# Mutations in a helical minibinder against Darcynin 1

The binder covered a surface of Darcynin 1, from Actinomycetes, where helices lie beside β-strands to form a patch of aromatic and aliphatic side chains with a charged rim. The first helix of the 70-residue binder ran across this patch, and the second reached the strand along one side.

Target sequence: MSEIQPQPRFTIFVHLTALPAWLALGRPERQQIIAEHVEPLLERHSAVQVRWFDAEAWAAAPSDVLMATTDDPTAWSDLFEGLRDSPLWSVPYFRVDMVLPTVEDGFADYERRTGQRD

Starting binder sequence: MSEEDFQGFVILFNTYARDARDDYRRAAAGGAPEAPEERALFEGQLALYRRFLAARLGEEEAERRLRQFL

Co-folded model of the target and the binder:
């Protein structure tokens, strides 16, 4: 009863740069690509929660950032491979600039687990 | 970090490091022999993975594990 559901252990940030093929599309075409090829992948990998952030207003690279949270690294790996096969990568519409795995509040968590803070 | 968390990070870092290496190799073979952007991405991702492994396992073991990407 008193146990809180754990927060996902891992947060993965992916930096993306939109490429000319994506930039040439209108909004309806972009929405169709996302709905047809990306959303089903996300639904099939529901162990990974993904949020998509637009940075294009002030940055050419990255133009977008994905934030994925999960307890299941294998699910992320499978989702990422699916994205590599999708039009996002294969056309390509985007270039992946960086993938950065993290843990939220890692410093405080590390100290609790190791007993180094008193 | 727990052993379970460590193995989770290994899966995460390995996936992209492998894919970045493969992208670099593909670009180099496909008519962009220097492939400087792909090379930089691969080397950057590998450096990040090396730092992670060295922090937990020490430098010697980290280099041993990363030899697979060389």
């Amino acid at each position: 009863m008193s146990e809180i559901q754990p927060q996902p252990r891992f947060t993965i940030f992916v930096h993306l740069t939109a490429l000319p093929a994506w930039l040439a599309l209108g909004r309806p075409e972009r929405q169709q690509i996302i709905a047809e090829h990306v959303e089903p992948l996300l639904e099939r990998h529901s162990a990974v929660q993904v949020r998509w952030f637009d940075a294009e207003a002030w940055a050419a690279a990255p133009s977008d950032v994905l934030m994925a949270t999960t307890d299941d690294p294998t699910a992320w790996s499978d989702l990422f491979e699916g994205l590599r096969d999708s039009p996002l990568w294969s056309v390509p519409y985007f270039r992946v600039d960086m993938v950065l795995p993290t843990v939220e509040d890692g410093f405080a968590d590390y100290e609790r687990r190791t007993g180094q803070r008193d | 970090m727990s052993e379970e968390d460590f193995q989770g990070f290994v899966i995460l870092f390995n996936t992209y490091a492998r894919d970045a290496r493969d992208d670099y190799r593909r670009a180099a073979a496909g008519g962009a022999p220097e492939a400087p952007e792909e090379r930089a991405l691969f080397e950057g991702q590998l450096a990040l993975y090396r730092r992670f492994l060295a922090a937990r396992l020490g430098e010697e073991e980290a280099e041993r594990r990363l030899r697979q990407f060389l």

Nothing was tested at the bench, and all structures and effects on binding were model predictions. Each design was made from the current lead, initially the starting binder, and compared with it. Mutations were carried forward only when a design became the new lead.

## L48F

Binder L48, in the second helix, rested against target L100. With phenylalanine there, the design scored below the current lead. No reliable pose was obtained, so crowding by the larger ring remained only a possible explanation.

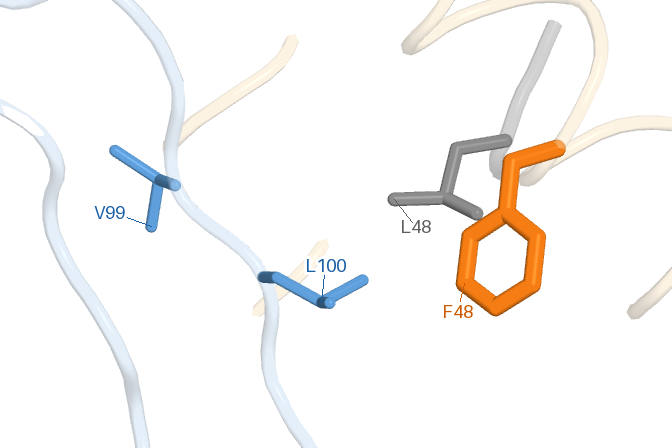
L48F near target V99 and L100, with the old side chain in gray, the new one in orange and target residues in blue. Dashes in these pictures mark polar contacts in a single prediction; the text goes by what most predictions agree on, which may be fewer bonds.

## D23Q/G30R

In the first helix, binder D23 formed a salt bridge with target R84, while G30 had no stable contact. The double mutant scored far above the current lead and replaced it. Neither new residue engaged the target steadily, but binder D19 no longer lay close to the like-charged target E81. Reduced repulsion may have helped, although the gain could not be assigned to either mutation.

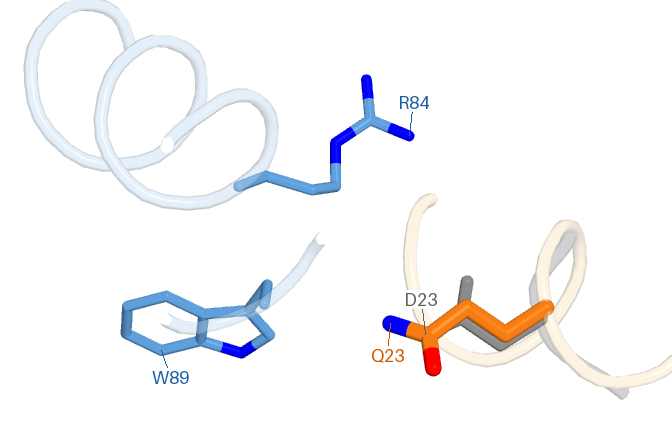
D23Q with target R84 and W89.

## Y16L

Binder Y16 contacted target F80, V96, M98 and V99 and hydrogen-bonded to the V96 backbone. The leucine design scored far below the current lead. It could not be placed with confidence; possibly leucine gave up the ring's interactions while presenting branched bulk of an unsuitable shape.

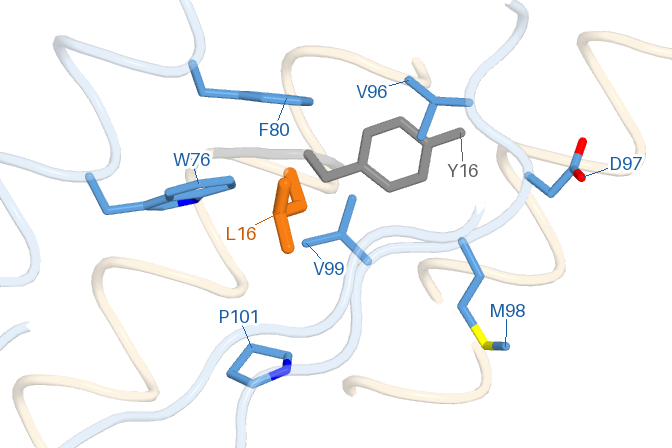
Y16L among target W76, F80, V96, D97, M98, V99 and P101.

## F9M

The ring of binder F9 lay against target F10, P101, T102 and V103. Exchanging it for methionine gave a design that scored about level with the current lead. M9 kept these partners except V103, suggesting that a flexible nonpolar chain could stand in for the ring.

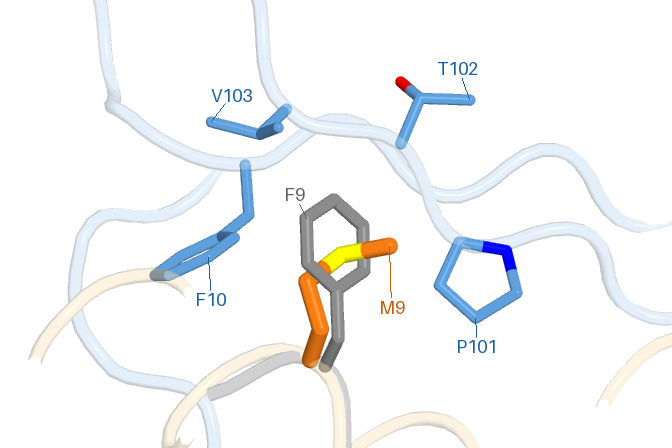
F9M with target F10, P101, T102 and V103.

## D19P/Q45M

Binder D19 touched target F80 and formed a salt bridge with R84, and binder Q45 hydrogen-bonded to the backbone of target V99. Together, the mutations scored far below the current lead, and no dependable pose emerged. Proline tends to disrupt helices and methionine lacks glutamine's amide, so either could have been responsible.

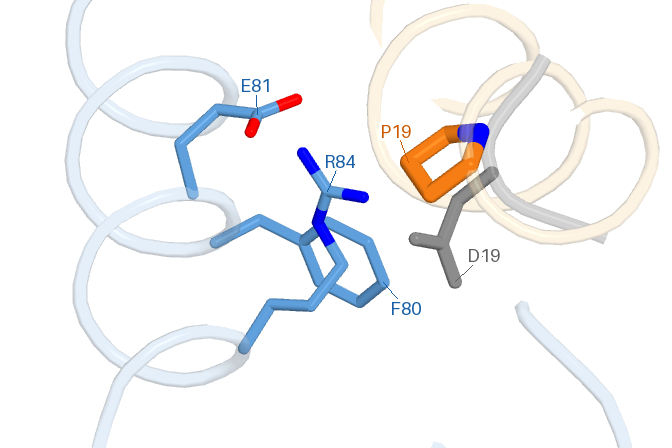
D19P laid onto the earlier design's pose, beside target F80, E81 and R84.

## F13L

Binder F13 leaned on target P101. The design carrying leucine scored far below the current lead. L13 still reached P101, and new polar contacts appeared elsewhere, but binder Q45 and L48 lost their contacts with target V99 and L100. The phenyl ring may have helped to seat the second helix as well as covering the proline.

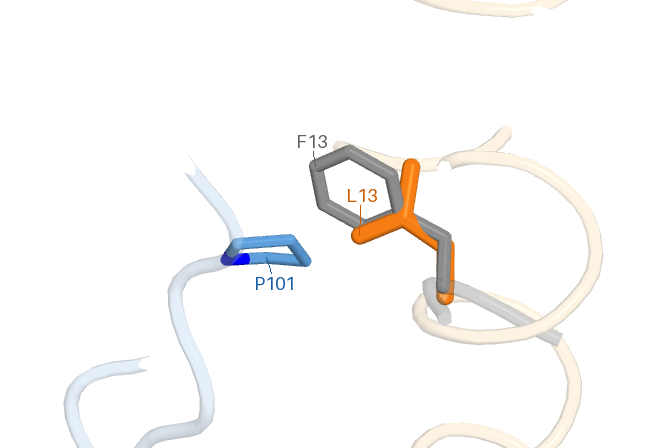
F13L beside target P101.

## G8Q/T15F

Binder G8 only grazed target F10 and P73, whereas T15 hydrogen-bonded to target S77 and touched F80. This pair of mutations scored far below the current lead. Q8 settled against target F10 and P73, and F15 against F80 and E81, without the S77 bond. Binder I11 lost target P73, and L12 lost F10 and I12, suggesting that added bulk displaced existing nonpolar contacts.

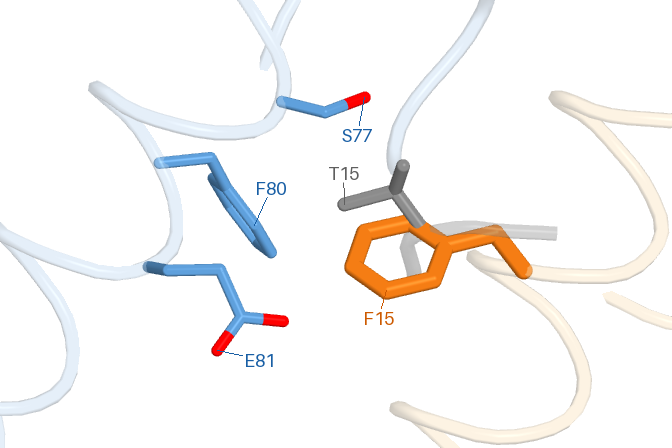
T15F with target S77, F80 and E81.

## E4D/I11K

Binder E4 had no persistent partner, and I11 sat against target P73. With both replaced, the design scored below the current lead. D4 stayed unengaged, while K11 met target S77 and formed a salt bridge with D78 in a shifted pose. Binder F9 and L12 changed some of their partners, so the new charge pair may have come at the expense of nonpolar fit.

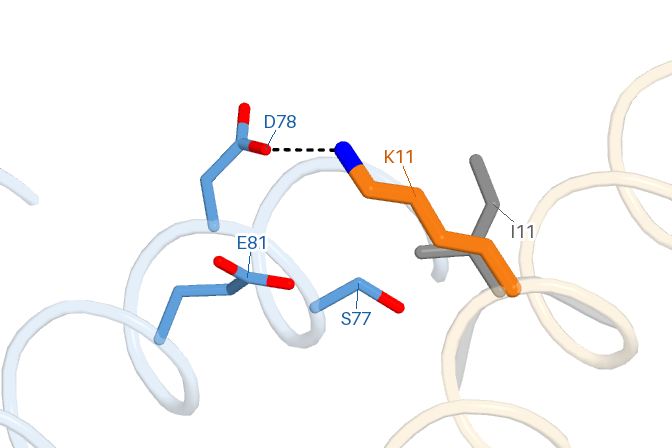
I11K near target S77, D78 and E81, with the old binder laid onto the new pose.

## F13Y/T15K

These mutations added a hydroxyl to binder F13, which covered target P101, and put lysine in place of T15, which contacted target S77 and F80. The design scored far below the current lead. Its pose was uncertain; burying a hydroxyl or a charge could have been costly, but the effects were not separated.

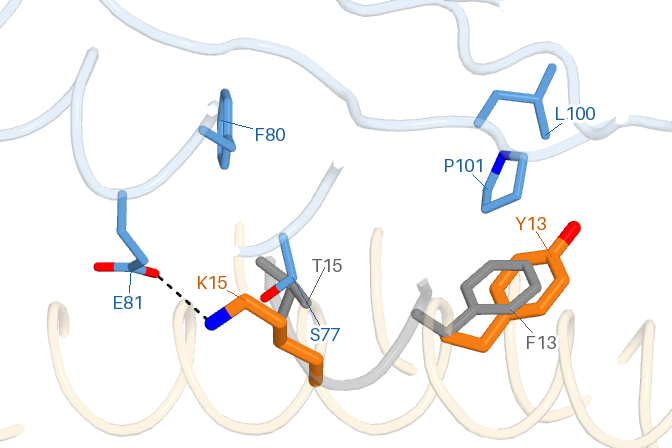
F13Y and T15K with target S77, F80, E81, L100 and P101.

## Q45R

Binder Q45, hydrogen-bonded to the backbone of target V99, was changed to arginine. The result scored far below the current lead and yielded no trustworthy pose. A longer, charged side chain may have fitted poorly against the strand, a problem distinct from simply losing the bond.

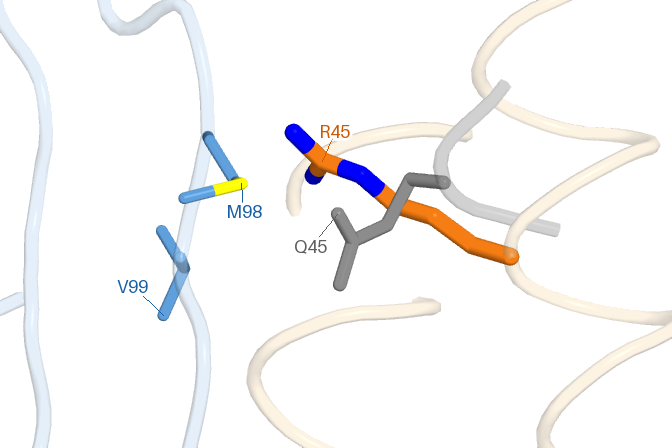
Q45R beside target M98 and V99.

## D19F

Binder D19 lay against target F80 and paired with the charge of R84. The phenylalanine design scored above the current lead and succeeded it. F19 retained contact with F80 and R84 and also reached target W89 and V96. Elsewhere, binder R18 paired with target E81 and Q23 bonded to the V96 backbone, although Q45 and L48 lost their contacts. Filling this largely nonpolar site probably outweighed the lost salt bridge.

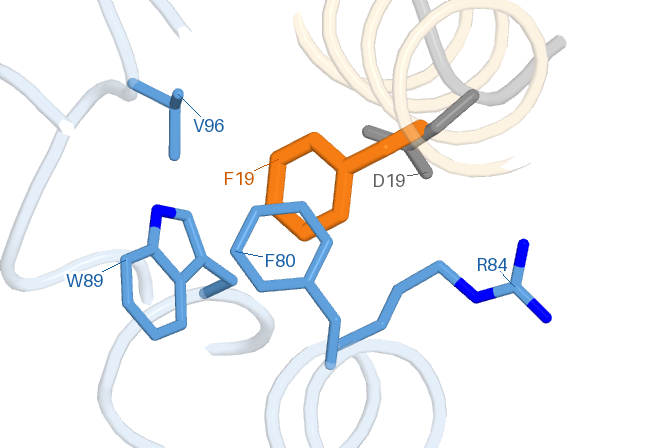
D19F among target F80, R84, W89 and V96.

## A20L

Binder A20 made no lasting contact with the target. With leucine, the design scored about the same as the current lead. L20 likewise found no partner, consistent with a position outside the interface, although some neighbouring contacts rearranged.

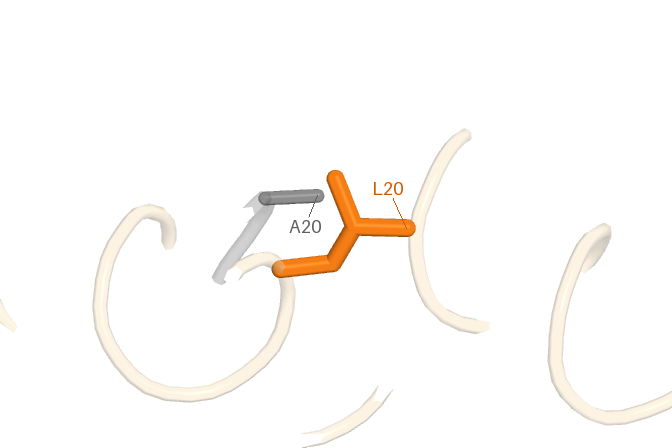
A20L, with no target residue near enough to be drawn.

## D5E/R26A

Binder D5 formed a salt bridge with target R9. Binder R26, despite lying near the positive charge of target R84, bonded to the backbones of R84 and W89 and paired with D85. Mutating both gave a design that scored below the current lead. A26 made no stable contact, and E5 kept the R9 bridge but approached the acidic target D109. Lost polar anchoring, new repulsion or both could have contributed.

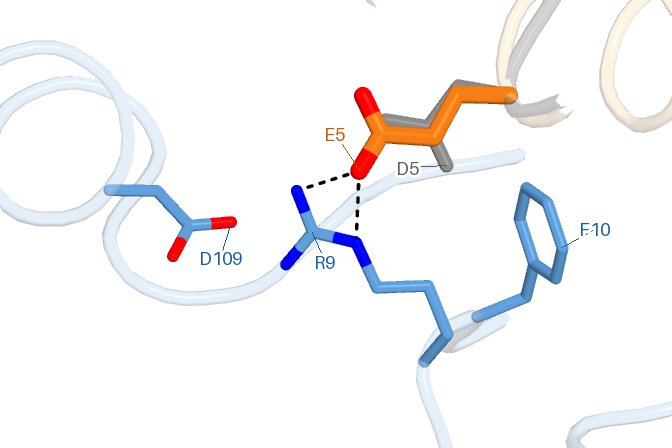
D5E with target R9, F10 and D109.

## D5E/F19V

Here the mutation of binder D5, the partner of target R9, accompanied a smaller side chain at F19, which contacted target F80, R84, W89 and V96. The combination scored below the current lead. V19 reached only F80 and W89, while E5 lost the salt bridge and again neared target D109. Valine probably underfilled the site, though D5E may have shared the cost.

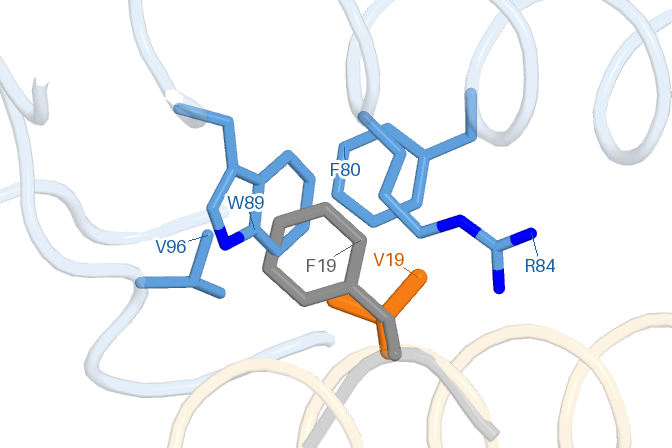
F19V with target F80, R84, W89 and V96.

## T15S/E37A

Binder T15 bonded to target S77 and touched F80, while E37, in the second helix, just brushed target R95. Trimming both produced a design that scored below the current lead. S15 still touched S77 but lost the hydrogen bond and F80, and A37 was unengaged. Binder Q23 also lost target R95 and V96. Threonine's methyl group may have supplied packing and oriented its hydroxyl, but T15S was not tested alone.

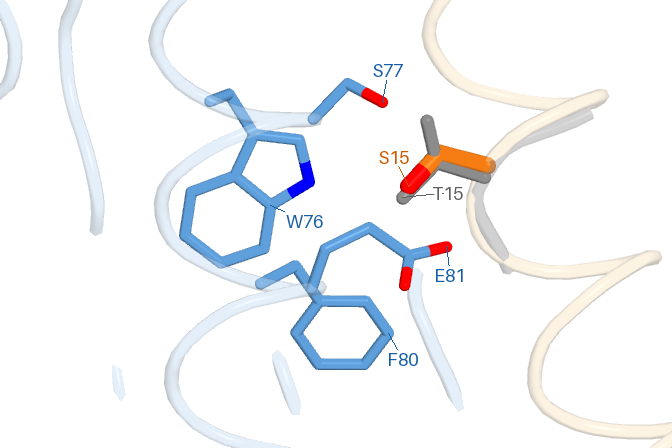
T15S near target W76, S77, F80 and E81.

## Y16A

Binder Y16 still spanned target F80, V96, M98 and V99 and bonded to the V96 backbone. The alanine design scored far above the current lead and took its place. A16 touched only V99, but binder E37 gained a salt bridge with target R95 and Q45 regained its bond to the V99 backbone, while R30 lost contact with target S90 and P92.

Removing the ring may have let the second helix settle against the strand. Leucine might have been too bulky to allow this, but it was tested before F19 was present to cover target F80 and V96, so the backgrounds differed.

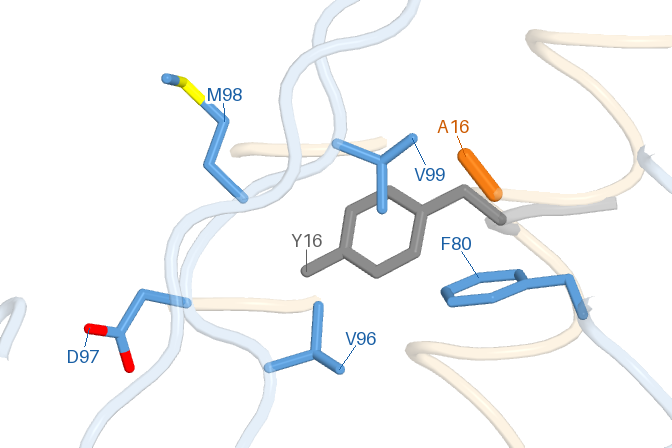
Y16A with target F80, V96, D97, M98 and V99.

## F9M in the A16/F19 background

Binder F9, still against target F10, P101, T102 and V103, was again changed to methionine. The design scored on a par with the current lead. M9 kept the same partners, supporting the inference that nonpolar bulk mattered more here than aromaticity.

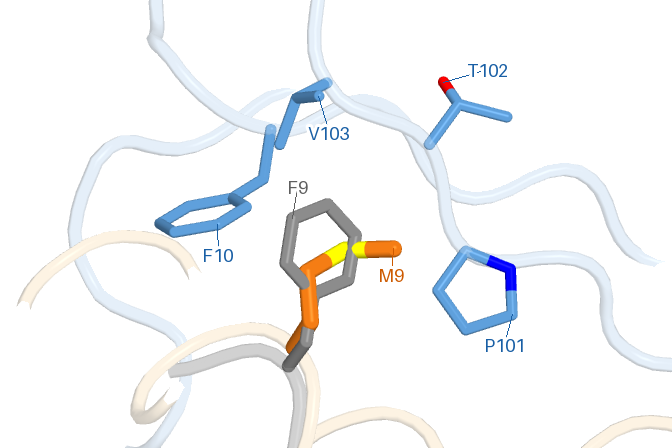
F9M beside target F10, P101, T102 and V103.

## E4Y

Binder E4 now formed a salt bridge with target R9. Substituting tyrosine left the design roughly level with the current lead. Y4 lay against target R9 and F10 and hydrogen-bonded to the D71 backbone, contacts that apparently offset the lost charge pair.

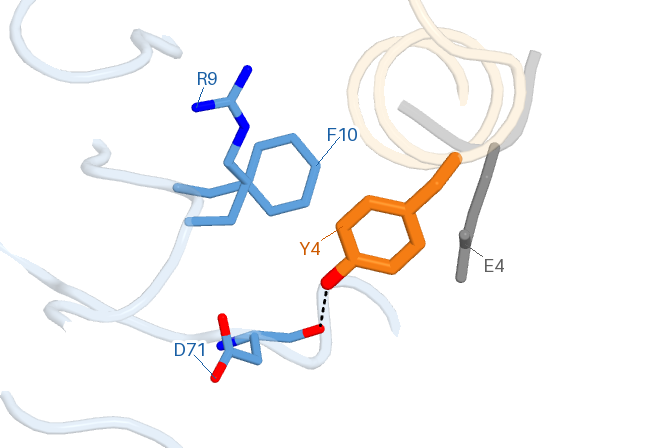
E4Y with target R9, F10 and D71.

## L12V

Binder L12 nestled among target F10, I12, P73, W76 and P101. The valine design scored about even with the current lead. V12 kept I12, W76 and P101, while binder T15 gained target W76 and L48 gained L100. These adjustments may have compensated for the shorter side chain.

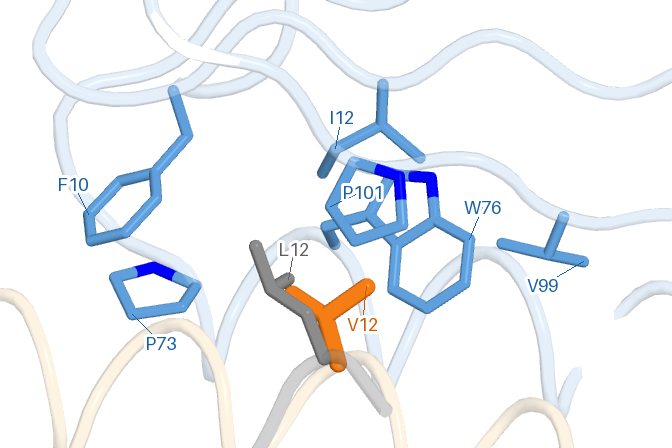
L12V among target F10, I12, P73, W76, V99 and P101.

## Y16A/D19F/D23Q/G30R and the target's preferences

The best design overall carried Y16A/D19F/D23Q/G30R. It scored far above the starting binder, and its interface was predicted with confidence.

Final binder sequence: MSEEDFQGFVILFNTAARFARDQYRRAAARGAPEAPEERALFEGQLALYRRFLAARLGEEEAERRLRQFL

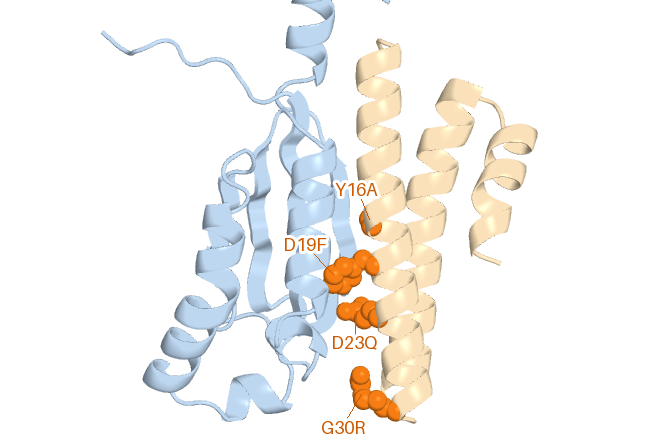
The whole final complex, with the target in pale blue, the binder in pale orange and side chains that differ from the start as orange spheres.

The predictions favored a nonpolar face on the binder's first helix, with size matched to each site. Phenylalanine was preferred at position 13, over target P101, and at position 19, against target F80, W89 and V96. With F19 present, alanine was much preferred to tyrosine at position 16. Binder position 9 accepted phenylalanine or methionine, and position 12 leucine or valine.

Around this core, the favored binder had polar side chains: T15 at target S77, and Q23 and Q45 at the backbones of target V96 and V99. Its charges complemented the rim, with E4 and D5 facing target R9, R18 facing E81, D22 facing R84, R26 facing D85 and E37 facing R95. Most of these pairs were not tested individually, and position 4 also accepted tyrosine.

The predictions disfavored binder F13L, Q45R and L48F, as well as Y16L in the background tested. Evidence from paired mutations also argued, less directly, against proline within the first helix, lysine at position 11 and replacing T15. Overall, they favored filling the nonpolar site beside target W89 while leaving room for both binder helices to lie against the target.